Interviewer: How does a small helical binder cover exposed aromatic side chains while satisfying the polar backbone beside them? That is the problem at this site on a CENP-V/GFA domain-containing protein from Pseudomonadota.

The target: MTDAPAIRHGGCLCGAVRYEADWPPEALVLCHCTHCQKQAGSALSVVAALRRDALRIHGTLKTYEDRGTSGQPVWRKFCPECGSPVVTDTPAVEAQGMIFLKAGTLDETADLAPTLHYWTQSAQGWFPFDGQIACQKTQ

The starting minibinder: GPEERLEKLKMQLKLAAFFAIMAPHSDEELFRIIVEVVRNLHRLFGASYDLIVELFSEEMMKFDYEEEKEETRRIFARAKEYLREHQ

Folding the sequences together gives this model.
Amino acid sequence: MTDAPAIRHGGCLCGAVRYEADWPPEALVLCHCTHCQKQAGSALSVVAALRRDALRIHGTLKTYEDRGTSGQPVWRKFCPECGSPVVTDTPAVEAQGMIFLKAGTLDETADLAPTLHYWTQSAQGWFPFDGQIACQKTQ
Amino acid sequence: GPEERLEKLKMQLKLAAFFAIMAPHSDEELFRIIVEVVRNLHRLFGASYDLIVELFSEEMMKFDYEEEKEETRRIFARAKEYLREHQ
């Protein structure tokens, strides 16, 4: 049996947007690109890549249309009441049956184990990559 | 088995391509992303650099307009040579 719950719950800060997510995701990663930094108001974004049918959202998200490579749309979706970023999507991600969840909005986050970093070239210099593994957090 | 492991690697490269395109990048930034992704997935899956480069190139070009694909191929070829020299 896996240690992770089969369904995780989360939502925005104010509670107007809630969701259920089948777990585990296809990937759980840290993205350091500058657009993620601005969107999250943070050093990075924690992203769960899910099949679209694995995520059920209740409430209404507002969309900011950002641009990625070659001007492709990047749909950054957030709670219009409190601003919490919840979902990132693109036409290509949608066409592949995927969706990106901002995993920082999960109700329980302490047991998350991201496996990869993306865009480390734009990571904040004060972010402690240092190669130390999760064993420090055990104690 | 090997078939399932290859399928998982292909899924991870599809996702890596999605993350690469979520922000605009210069050729040099793409080169650095390629090296980063290849090294990470080699570490996680044990697959050769050449296989990962080939598969990642295929995923990235799905997002290119036709006129962009040749430049993408050139950047991947540079990364492949770099990775061979810096194993």

Designer: All the structures and binding outcomes here are computed predictions, with no assay behind them. Each candidate makes substitutions in the parent sequence, the best binder so far.

Interviewer: Binder P24 lies in a loop against target H35 and G68. What does P24->Q do?

Designer: It is predicted to impair binding. Glutamine keeps G68 but loses H35, so proline's ring may supply both packing and loop shape.

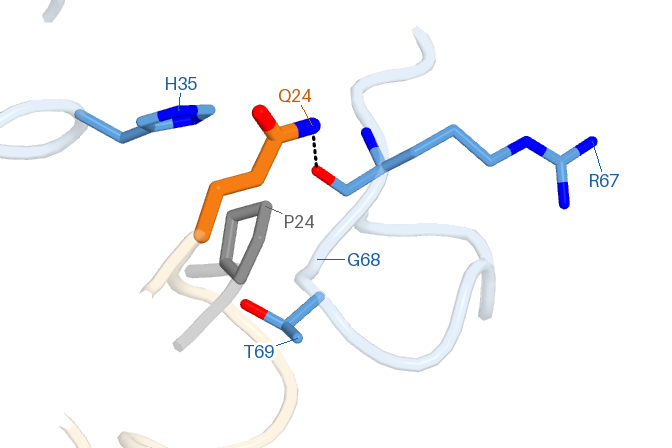
P24->Q near target H35 and G68, with the old side chain gray, the new orange and target residues blue. Throughout, dashed lines are the polar contacts of just the one model drawn; the description keeps to bonds found in a majority of the models.

Interviewer: And N40->Q, where helix 2 meets target L116?

Designer: This is predicted to improve binding, and it enters the parent sequence. Glutamine keeps L116 and hydrogen-bonds to the target's H117 backbone, probably thanks to its extra methylene.

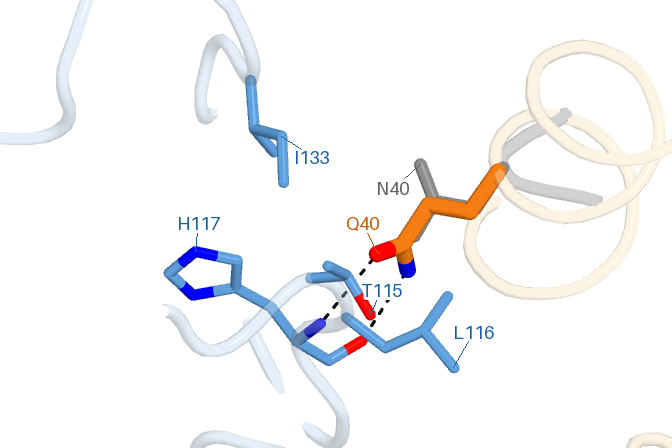
N40->Q beside target L116 and H117.

Interviewer: M22 in helix 1 touches target T88 and F100, its backbone bonding to R76. What about M22->I?

Designer: Predicted binding is about level, so methionine stays. Isoleucine loses the bond but adds target V74, perhaps an even trade.

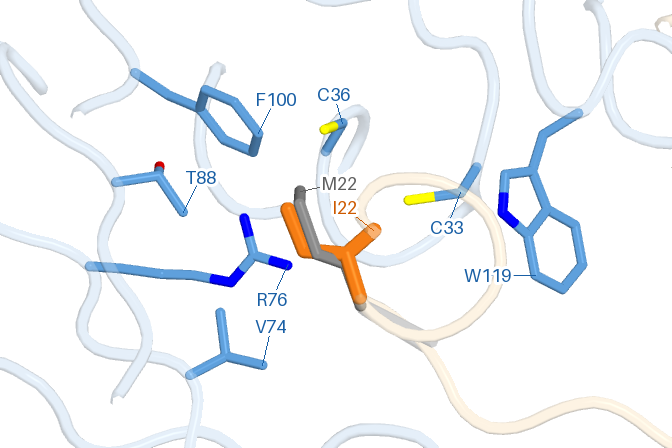
M22->I among target V74, R76, T88 and F100.

Interviewer: K14->H and I21->T, at helix 1 residues that hydrogen-bond to target Q96 and T69, respectively?

Designer: Together they are predicted to impair binding. Threonine preserves the backbone bond to T69, while histidine touches Q96 without bonding. That loss may matter, though neither substitution is isolated.

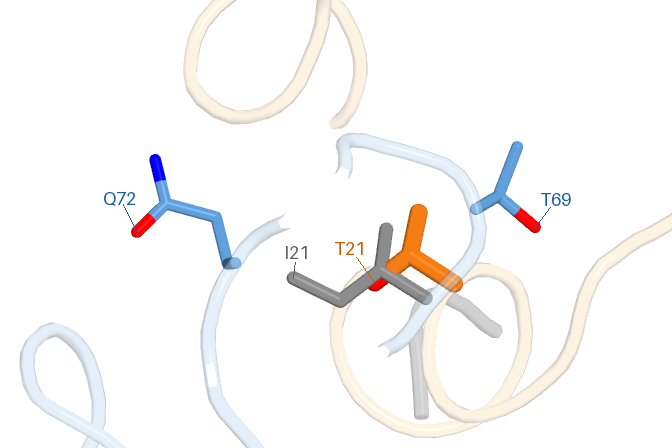
I21->T near target T69 and Q72.

Interviewer: F19 in helix 1 nestles among target V29, C31, V47, F100 and Y118, and F63 in helix 3 meets A92. How do F19->M and F63->Q fare?

Designer: Predicted binding hardly moves, and neither is kept. Methionine gives up V29 and V47, possibly offset by a backbone bond from binder Q63 to target Q72.

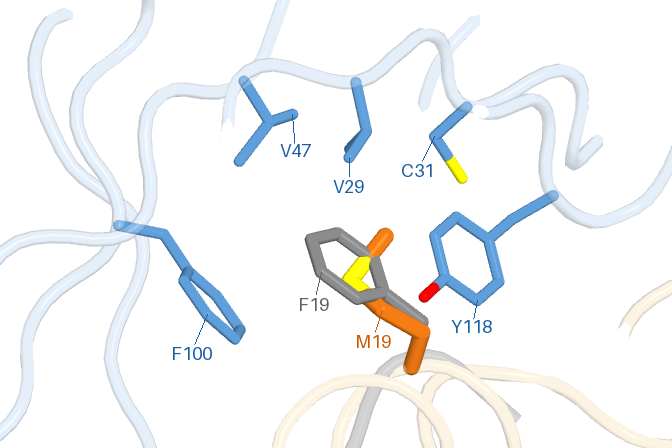
F19->M among target V29, C31, V47, F100 and Y118.

Interviewer: Take A20->E, P24->V and E28->D. The alanine grazes target T69 and W119, the proline meets H35 and G68, and the glutamate has no lasting partner.

Designer: This candidate is predicted to impair binding severely. Valine loses H35, and neither acid finds a steady contact. A disturbed loop and a charge near W119 could both contribute.

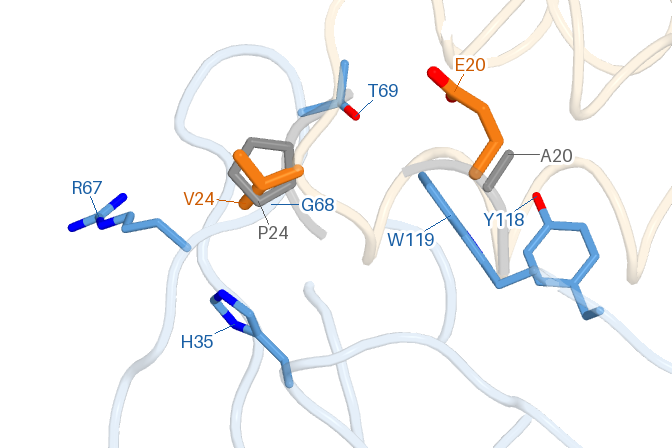
P24->V and A20->E near target H35, T69 and W119.

Interviewer: What about L15->R with V37->A? The leucine in helix 1 touches target E26, A49 and F100, and the valine in helix 2 touches Y118.

Designer: They are predicted to impair binding greatly. No reliable bound arrangement emerges, so contacts cannot explain it, though burying a charge while removing packing is plausibly costly.

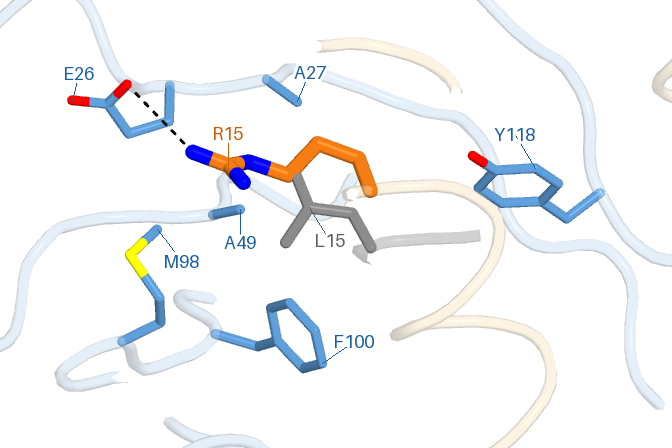
L15->R with target E26, A49 and F100.

Interviewer: And A16->I, F19->Y and A20->I? The alanines lie by target Y118 and W119, respectively, flanking the phenylalanine in its pocket.

Designer: The trio is predicted to impair binding. The isoleucines touch those aromatics, but tyrosine loses target V29 and a backbone bond to W119. Added bulk may shift the helix.

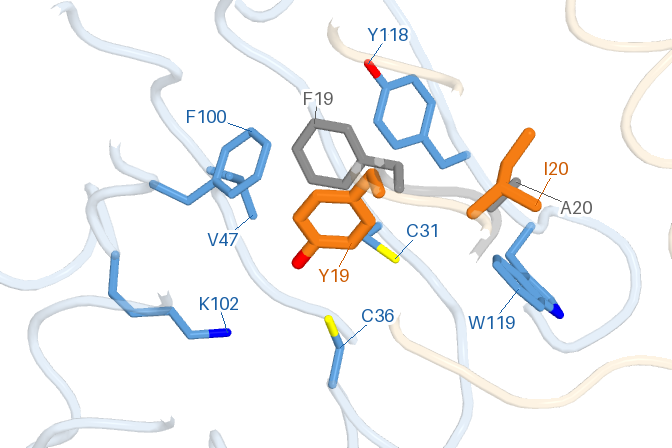
F19->Y and A20->I near target F100, Y118 and W119.

Interviewer: In helix 2, R32 rests on target Q121, while E36 touches Y118 and hydrogen-bonds to W119 and T120. What follows from R32->K and E36->S?

Designer: Little change in predicted binding, so the parent sequence stands. Lysine keeps Q121, and serine keeps only a T120 bond. New contacts with target Q132 and I133 may compensate.

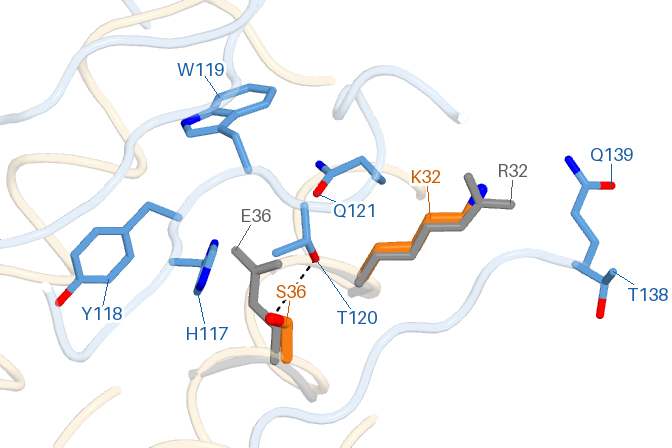
E36->S and R32->K beside target W119, T120 and Q121.

Interviewer: Consider L15->F, Q40->H and Y82->R. The leucine sits against target E26, A49 and F100, the glutamine bonds to H117, and the tyrosine in helix 4 brushes T138.

Designer: These are predicted to impair binding sharply. Phenylalanine trades F100 for target A27 and M98, histidine loses the H117 bond, and arginine has no steady partner. Crowding and the missing bond are both suspects.

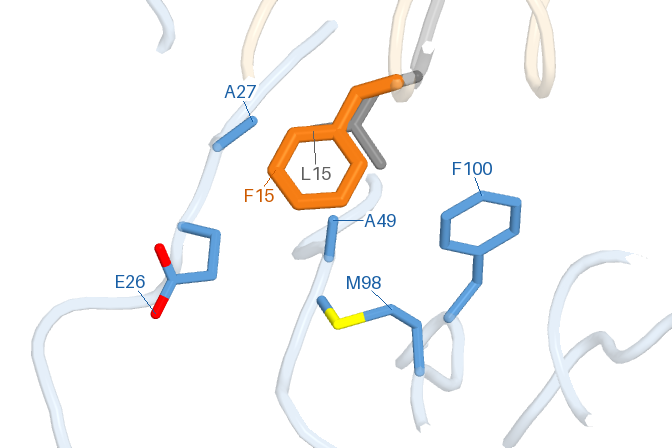
L15->F near target A27, A49 and M98.

Interviewer: How about R32->L, I33->Y and I75->T? The first two positions touch target Q121 and W119, and the third, in helix 4, makes no stable contact.

Designer: The combination is predicted to improve binding, and all three carry forward. Leucine keeps Q121, threonine stays uninvolved, and tyrosine spans target Y118 and W119. Broader aromatic packing is a plausible reason, but the credit cannot be divided.

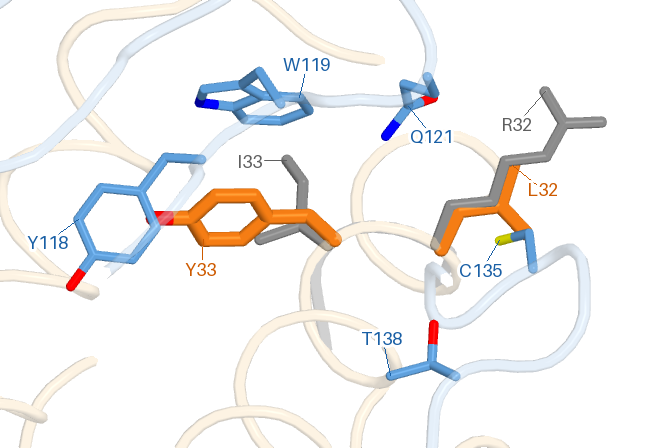
I33->Y and R32->L beside target Y118, W119 and Q121.

Interviewer: F19->L, Y33->H and E68->A change the pocket phenylalanine, that tyrosine, and a helix 4 glutamate bonded to target S70. The result?

Designer: They are predicted to impair binding heavily. Histidine retains both aromatic neighbours, but leucine loses target V29, V47 and F100, and the S70 bond disappears. An underfilled pocket may be part of the cost.

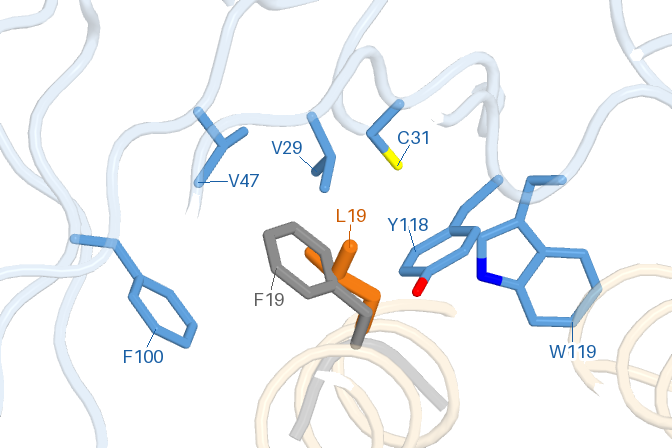
F19->L among target V29, V47 and F100.

Interviewer: Loop residue H25 bonds to target T69, E36 to W119 and T120, and Q40 to H117. What of H25->S, E36->V and Q40->H?

Designer: This set is predicted to impair binding strongly. Serine still bonds to T69, but valine and histidine forfeit their positions' hydrogen bonds, probably loosening helix 2.

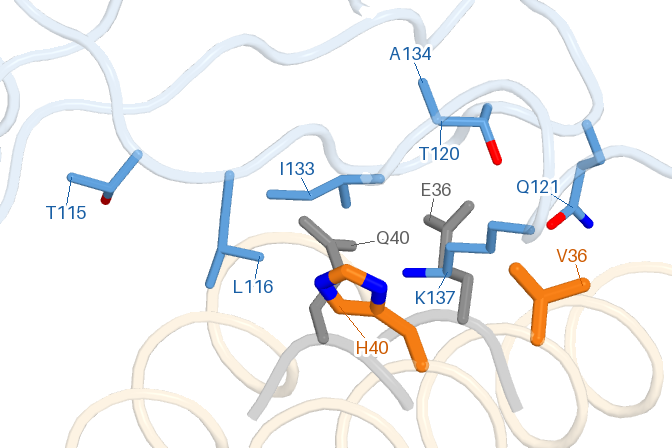
E36->V and Q40->H near target L116, T120 and I133.

Interviewer: In helix 1, L15 now touches target A49 and F100, and F18 touches A92, V93, Q96 and F100. What do L15->I and F18->L do?

Designer: The pair is predicted to improve binding and joins the parent sequence. Isoleucine meets target E26, A27, A49 and M98, while leucine gives up only Q96. They may fit more snugly together, though contacts alone don't explain it: binder F15 has the same partners as I15.

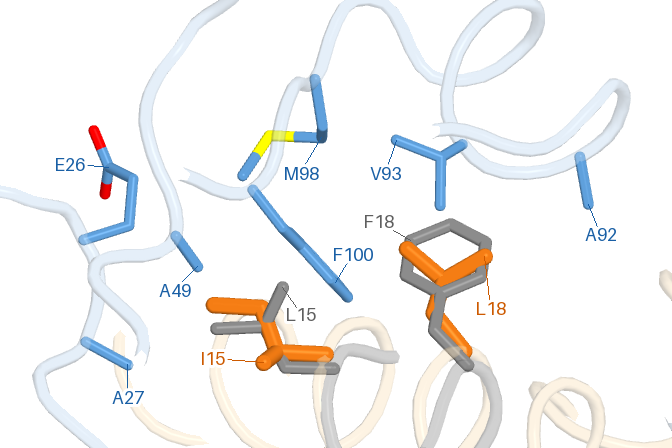
F18->L and L15->I near target A49, V93, M98 and F100.

Interviewer: And K14->Q, A23->L and R43->K? The lysine bonds to target Q96, the loop alanine meets C33, T69 and W119, and the helix 2 arginine bonds to the Q132 backbone.

Designer: Binding is predicted to stay similar, so none is adopted. Glutamine keeps Q96, and leucine adds target H35, perhaps balancing lost bonds to T69 and Q132.

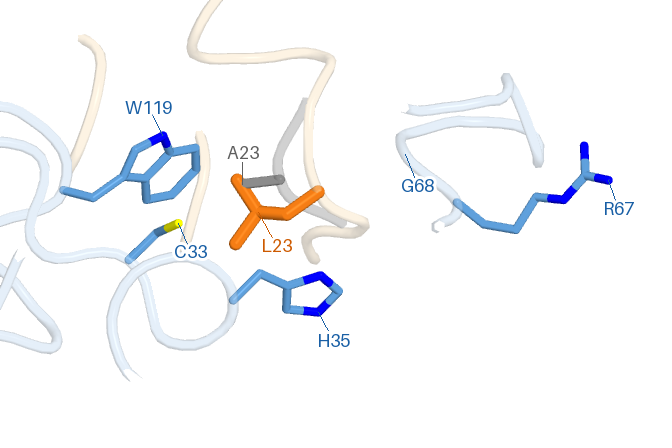
A23->L beside target C33, H35 and W119.

Interviewer: What about A16->M, L18->M and E29->D? The alanine touches target Y118, the leucine A92, V93 and F100, and the helix 2 glutamate Q121.

Designer: They are predicted to impair binding by a wide margin. M16 and D29 keep those partners, but M18 exchanges A92 and F100 for target Q96 and M98. Binder F19 also loses target C31 and W119, suggesting that helix 1 is displaced.

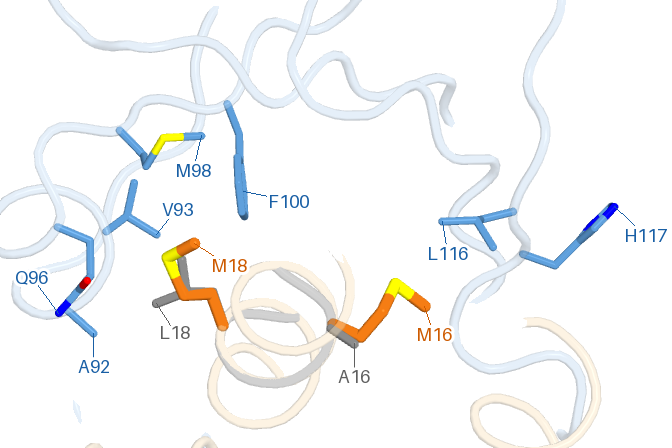
L18->M and A16->M near target V93, F100 and L116.

Interviewer: Suppose E29->D, beside target Q121, comes with F63->V, where the ring touches target A92 and Q96?

Designer: Predicted binding is essentially unchanged, and the parent sequence stays. Aspartate bonds to Q121 and valine keeps both partners, so shorter side chains seem sufficient.

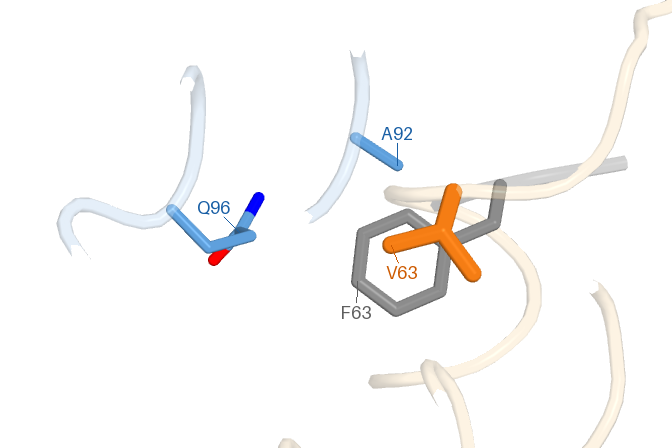
F63->V beside target A92 and Q96.

Interviewer: Which candidate ranks highest overall?

Designer: The one carrying L15->I, F18->L, R32->L, I33->Y, N40->Q and I75->T, which together are predicted to improve binding greatly over the start.

Its sequence: GPEERLEKLKMQLKIAALFAIMAPHSDEELFLYIVEVVRQLHRLFGASYDLIVELFSEEMMKFDYEEEKEETRRTFARAKEYLREHQ

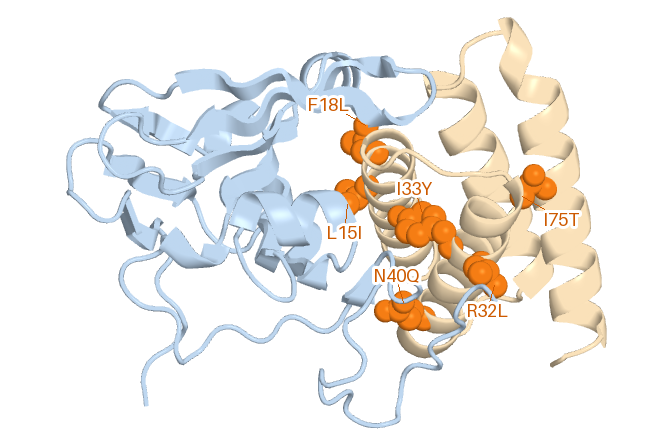
The final complex, target pale blue and binder pale orange, with side chains that differ from the start as orange spheres.

Interviewer: So what does this target want from a binder?

Designer: The predictions favor a closely fitted hydrophobic face on helix 1: branched aliphatic I15 and L18, small alanines at 16 and 20, and F19 in the pocket by target V47 and F100, where methionine also appears tolerable. In the following loop, they favor proline at 24 against target H35.

On helix 2, they favor Y33 across target Y118 and W119, a hydrogen-bonding side chain at 36 for target T120, and glutamine at 40 to reach the target's H117 backbone. Binder positions 22, 32 and 63 look more permissive.

They argue against charge at 15 or 20, extra bulk on the helix 1 face, leucine or tyrosine at 19, valine at 36 and histidine at 40. Those warnings come from combined substitutions, so they are less certain than the preferences for P24 and Q40, each of which rests on a single change.